# Designing a minibinder for a bacterial DUF3598 domain-containing protein

Target sequence: MVVINQKPNFNSGDYDSPEISINSNLKRWFSRNIGLWKSNRTYFLEEKKKTYNLCMYINVEGIETTKEWESHYKFTWYPEKKYSFFDENPKYKEKGEMQAFIKGHQLIRENFYLSNIDGISNIKQVDEHEMIFESTYEDWYILEHTRLIDDDKYRYRVIYSWNKDKLKIVETHHEIKIIT

Starting binder sequence: MPRADFDRIELTLRLDDPDDPEPLIAYVRVPYPIEVLSPEQLEFVIESGVEQLRARLRDRRAR

The two are predicted to dock like this:
Amino acid sequence: MVVINQKPNFNSGDYDSPEISINSNLKRWFSRNIGLWKSNRTYFLEEKKKTYNLCMYINVEGIETTKEWESHYKFTWYPEKKYSFFDENPKYKEKGEMQAFIKGHQLIRENFYLSNIDGISNIKQVDEHEMIFESTYEDWYILEHTRLIDDDKYRYRVIYSWNKDKLKIVETHHEIKIIT
Amino acid sequence: MPRADFDRIELTLRLDDPDDPEPLIAYVRVPYPIEVLSPEQLEFVIESGVEQLRARLRDRRAR
Repeated sequence: MVVINQKPNFNSGDYDSPEISINSNLKRWFSRNIGLWKSNRTYFLEEKKKTYNLCMYINVEGIETTKEWESHYKFTWYPEKKYSFFDENPKYKEKGEMQAFIKGHQLIRENFYLSNIDGISNIKQVDEHEMIFESTYEDWYILEHTRLIDDDKYRYRVIYSWNKDKLKIVETHHEIKIIT
Repeated sequence: MPRADFDRIELTLRLDDPDDPEPLIAYVRVPYPIEVLSPEQLEFVIESGVEQLRARLRDRRAR
């Protein structure tokens, strides 16, 4: 179905163009994330009363699309070295890739959390540098703040995950864009 | 340095290393009500930024 800001029907070619677009500020912000990031991650797992530190590489690649109402990205990640974190917490994928789409004010990610179900996050823009992503699936509520800093050389992410209204996971990600 | 907004803390740590022309920068933000975080969780978030700076400084000195 085509969603358009349509005027009364006329002959073909007389219509106003559909008003279907990605917010230009969102498109610009996501493009600033393209590249390879070295990510120093920390996890605080409340149930285990345990903290983990690991370094991951994250590649963000823009994928061409003919659809003006969406942007398409591919995220690829892999660890710097072998970490027991993934053996102790098998729900986290040690390496992989994920397709991501931005439509309107939503981020849609394929195979979210090792499921065959797409994950949907609502996007709220704080300012030109910072976005908030809000996601719900099953009993989880996940809130992420992501900010681009120092001319996009540095990225800070903090992620809170509640399960059944209890804060179970706190993550911080300190990421540096690698210049080749 | 935190601002007067009690629902968020923002801290930028900058350390200039006299032996390296590039500054070390770390950033910490606690964007939601502090009372949602236990003291332990809050300290964890803040210390992640401090440890980032320490790790980078150690790397520079090992070179």

Every structure and binding outcome here comes from computed models of the complex, not from measurement.

## 1. Y27→R/Q41→M

Q: Does Y27→R/Q41→M weaken the binder's interaction with the target?

A: Yes, the predicted interaction weakens. In the parent sequence, Y27 on the binder's second strand rests against target R147, I149 and Y156. Q41, on the binder's helix, touches target F44 and V170 and hydrogen-bonds to E46. Arginine brings a like charge toward R147, and methionine gives up the hydrogen-bonding amide. Either could hurt, but the mutant has no reliable placement to inspect.

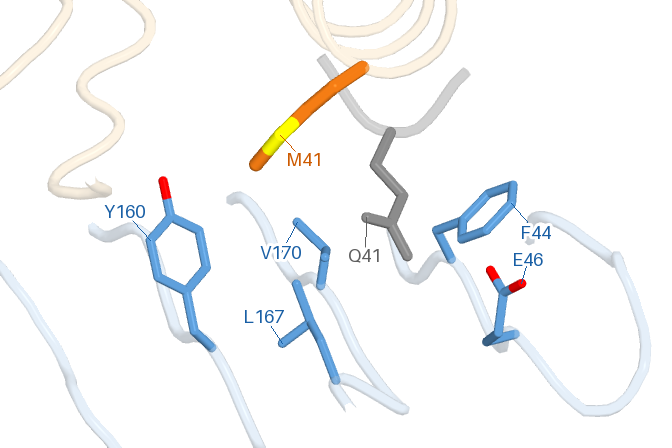
Q41→M overlaid on the parent pose, with the old side chain gray, the new one orange, and target F44, E46 and V170 among the blue residues. Dashes in these pictures mark polar contacts in a single prediction; only those that persist from model to model count as bonds in the text.

## 2. V28→R/F44→M

Q: What's the binding outcome of V28→R/F44→M?

A: A predicted reduction. Binder V28, on the second strand, only grazes target Y156, while the helix's F44 lies across target T42, Y43, F44, T51 and V170. The mutant's docking is uncertain. Losing the ring is a plausible cause, though the added arginine may contribute.

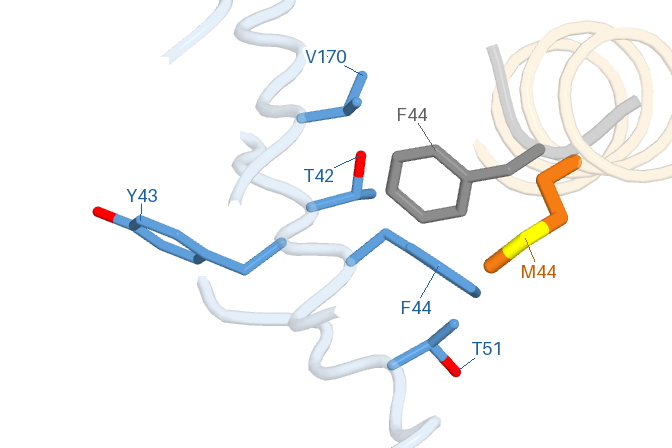
Binder F44→M overlaid on the parent pose, near target T42, Y43, F44, T51 and V170.

## 3. Y27→R

Q: Is binding preserved with Y27→R alone?

A: No, predicted binding is reduced, and no dependable pose emerges. This substitution is therefore harmful even without Q41→M. It probably trades aromatic packing against target R147, I149 and Y156 for repulsion from R147.

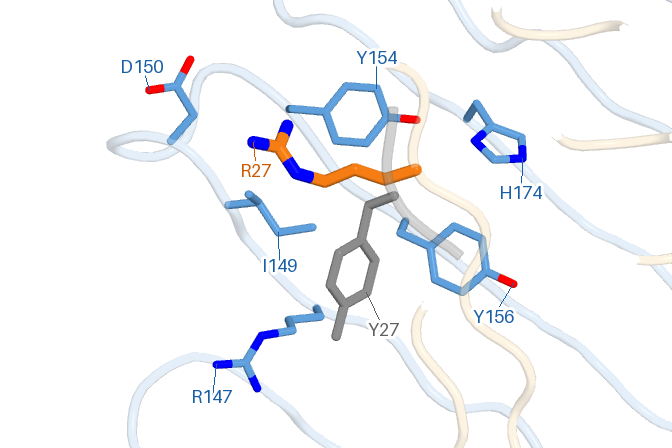
Y27→R overlaid on the parent pose, near target R147, I149 and Y156.

## 4. V30→K/L37→M

Q: How does V30→K/L37→M rate as a modification?

A: Most likely harmful to predicted binding. Binder V30, on the second strand, brushes target Y160, and binder loop residue L37 leans on the same tyrosine. The mutant cannot be placed with confidence. A new charge or a more flexible side chain might unsettle this packing, but their effects cannot be separated.

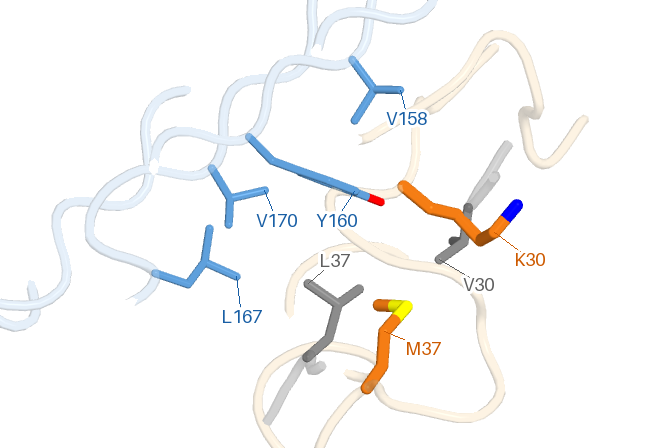
V30→K/L37→M overlaid on the parent pose, near target V158, Y160, L167 and V170.

## 5. Y32→V

Q: Will the target be bound less tightly after Y32→V?

A: No, about equally tightly in the model. Binder loop residue Y32 contacts target L143 and Y160, whereas valine just skims W162. The pose shifts: binder Y27 loses its packing, but R29 gains contact with target H145 and a backbone hydrogen bond to Y160, and binder P31 meets target L143. These changes may offset each other. The parent sequence stays.

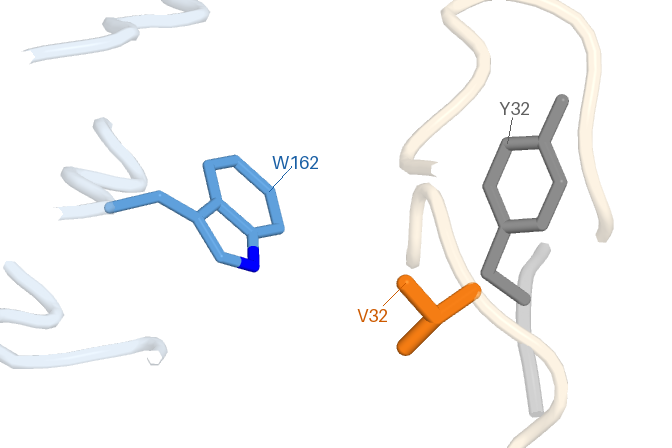
Y32→V near target W162, with the parent overlaid on the new pose.

## 6. A26→H/F44→E

Q: Is A26→H/F44→E a gain or a loss for binding?

A: Seemingly a loss, as modelled, with no trustworthy pose. Binder A26, on the second strand, has no stable target contact. At binder position 44, glutamate replaces a well-packed ring with a charge that is costly to bury. That is a likely explanation, although histidine's effect is not isolated.

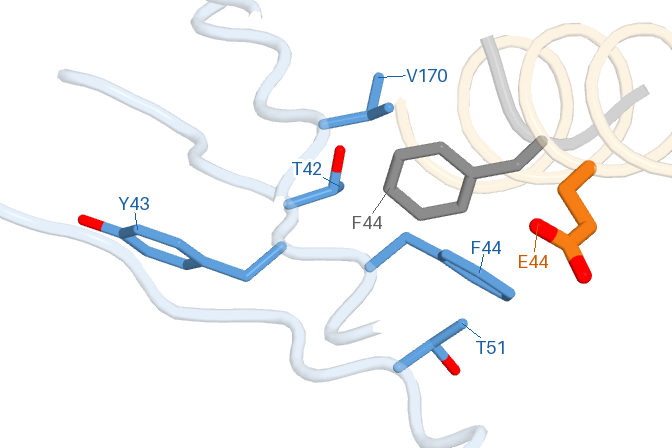
Binder F44→E overlaid on the parent pose, near target T42, Y43, F44, T51 and V170.

## 7. Y27→S

Q: Does Y27→S weaken the interaction?

A: Yes, it is predicted to, and the docking becomes uncertain. Serine is probably too short to cover target R147, I149 and Y156. Because it is uncharged yet loses as arginine does, the missing ring is the simplest shared explanation.

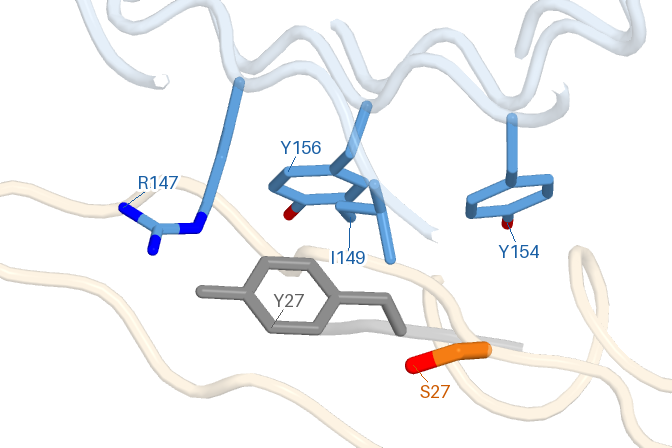
Y27→S overlaid on the parent pose, near target R147, I149 and Y156.

## 8. Q52→N

Q: What's the binding outcome of Q52→N?

A: A predicted improvement. This binder helix position touches target H174 with either amide, so the local contacts don't explain the gain. Farther along, binder D59 gains a salt bridge to target K38, which may help. Q52→N enters the parent sequence.

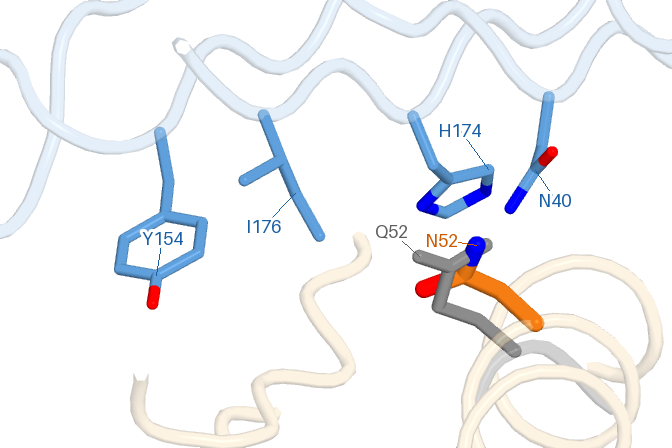
Q52→N near target N40, Y154, H174 and I176.

## 9. A55→E

Q: Is binding preserved in the A55→E mutant?

A: Preserved and greatly improved, according to the prediction. A55 on the binder's helix makes no consistent contact, while the longer glutamate just reaches target N40. Binder R56 also settles against target Y154. These modest additions don't fully explain so large a gain. The parent sequence now carries Q52→N/A55→E.

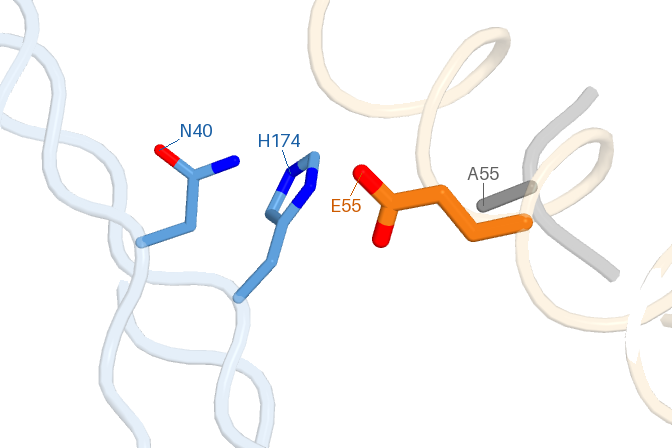
A55→E near target N40 and H174, with the parent overlaid on the new pose.

## 10. P31→L

Q: How does P31→L rate as a modification?

A: Most likely very harmful to predicted binding. In the current parent sequence, P31 on the second strand only brushes target Y160. Leucine contacts target H145 and Y160 and forms a backbone hydrogen bond to Y160, while the pose shifts. The added contacts don't account for the loss; proline's rigidity may help hold a better overall fit.

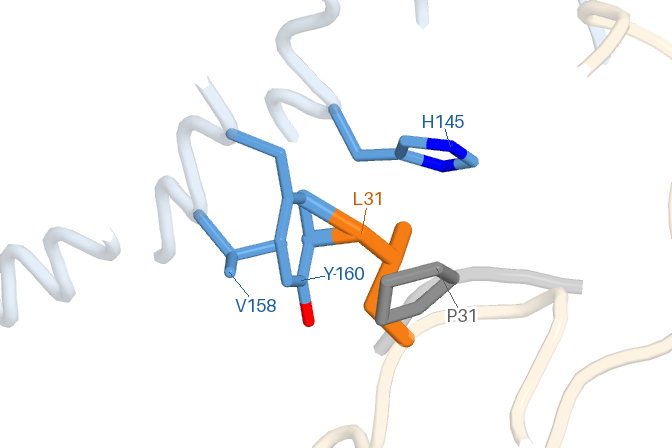
P31→L near target H145, V158 and Y160, with the parent overlaid on the new pose.

## 11. D59→E

Q: Will the target be bound less tightly after D59→E?

A: Yes, less tightly in the model. With E55 in the parent sequence, helix residue D59 no longer holds a steady target contact. The longer glutamate restores the salt bridge to target K38, so that bridge alone is no guarantee of improvement. The contacts leave the loss unexplained.

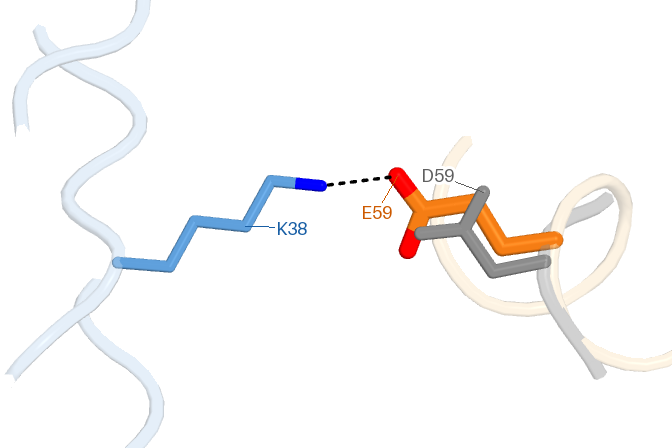
D59→E near target K38, with the parent overlaid on the new pose.

## 12. D7→Y

Q: Would you call D7→Y a gain or a loss?

A: Seemingly a large loss in predicted binding. Binder loop residue D7 has no lasting contact with the target, yet the mutant lacks a convincing pose. Contacts offer no explanation, though aspartate may support the loop's shape.

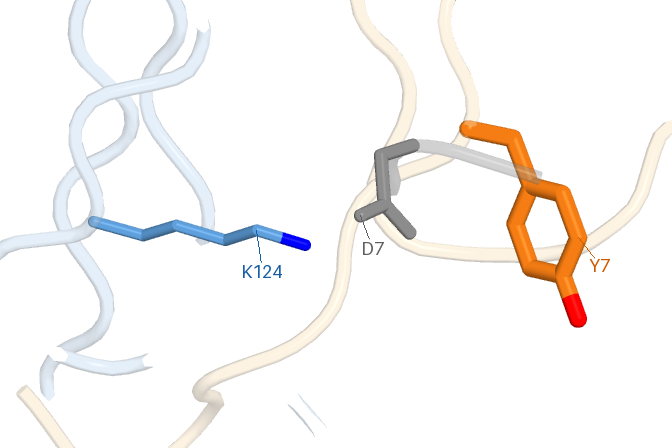
D7→Y overlaid on the parent pose, near target K124.

## 13. S48→Y

Q: Does S48→Y weaken the interaction?

A: Yes, the computed interaction weakens sharply. S48 on the binder's helix sits against target T172 and hydrogen-bonds to both T172 and H174. With tyrosine, the binder finds no reliable position. The ring probably cannot fit where serine's small hydroxyl group does.

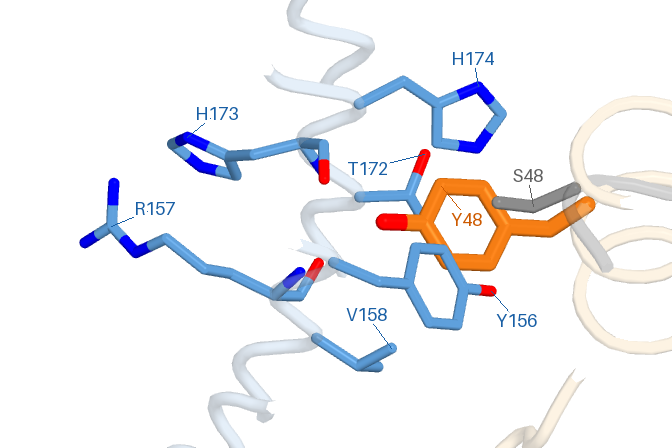
S48→Y overlaid on the parent pose, near target Y156, V158, T172 and H174.

## 14. F44→A

Q: What's the binding outcome of F44→A in the binder?

A: A large predicted reduction. Alanine keeps none of the ring's steady contacts with target T42, Y43, F44, T51 and V170, and a new contact between binder A4 and target W162 does not compensate. This single substitution isolates position 44 and suggests that its broad hydrophobic packing matters, consistent with the methionine and glutamate double mutants.

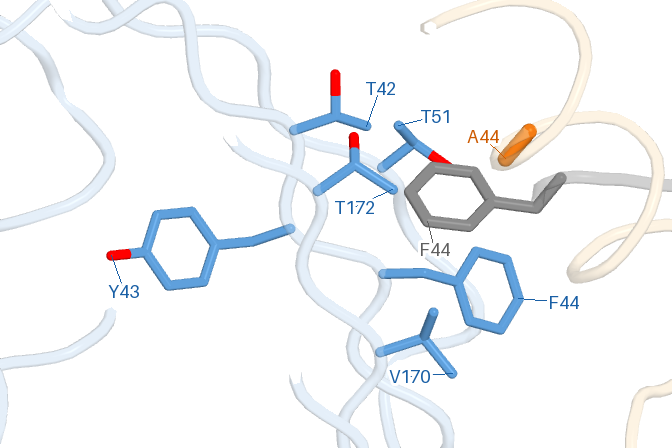
Binder F44→A near target T42, Y43, F44, T51 and V170.

## 15. R8→Y/N52→Q

Q: Is binding preserved in the R8→Y/N52→Q mutant?

A: Preserved and improved, as predicted. R8 on the binder's first strand has no stable target contact, whereas tyrosine lies against target V126, I132 and H145. Binder position 52 returns to glutamine and exchanges target H174 for Y156. The pose shifts, bringing binder M1 to target W162 and D165, and binder F6 to target N122. An aromatic ring plausibly suits the largely nonpolar patch around target V126, but neither substitution can take sole credit. Both are kept.

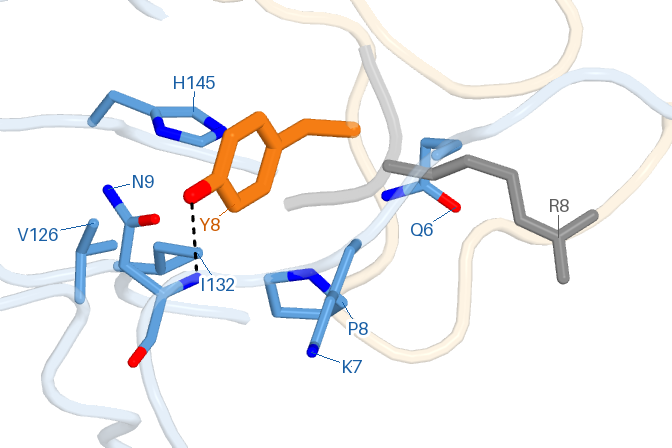
R8→Y near target V126, I132 and H145.

## What this target wants from a binder

Mutant 15 is the best design overall, with far better predicted binding than the start. Because position 52 reverts, its net substitutions are R8→Y/A55→E.

Final binder sequence: MPRADFDYIELTLRLDDPDDPEPLIAYVRVPYPIEVLSPEQLEFVIESGVEQLRERLRDRRAR

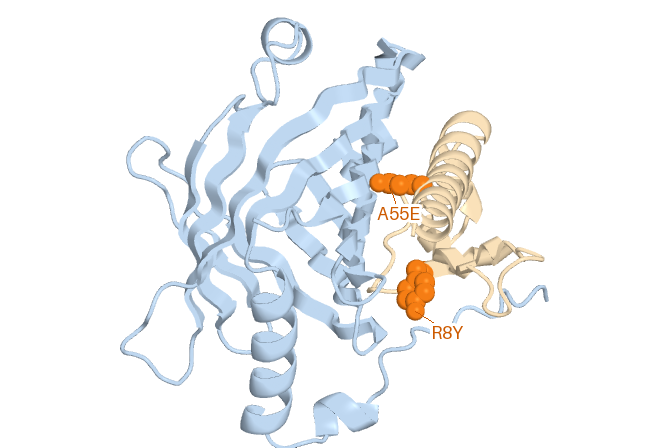
The final complex, with the target pale blue, the binder pale orange, and the R8→Y/A55→E side chains as orange spheres.

The predictions favor a binder helix fitted closely to the target's strands. It carries a large hydrophobic ring at 44, over target T42, F44, T51, V170 and T172, and a small polar side chain at 48, hydrogen-bonded to target Y156, T172 and H174. Binder Q41 adds a hydrogen bond to target E46. Glutamate is favored over alanine at 55, where it ends up against target Y154, while binder R56 and D59 form salt bridges with target D150 and K153, respectively.

Outside the helix, the predictions favor keeping tyrosine at 27 beside target R147, proline at 31 by target Y160 and W162, and aspartate at 7. The best model also places binder Y8 on the target's V126 and I132 patch and pairs binder R29 with target E130. Binder position 32 tolerates valine, at least in the starting sequence.

The predictions disfavor removing the rings at binder positions 27 and 44, adding bulk at 48, or introducing tyrosine at 7. They also disfavor leucine at 31 and glutamate at 59, even though both add contacts, so a new contact is best judged by how the whole complex fares.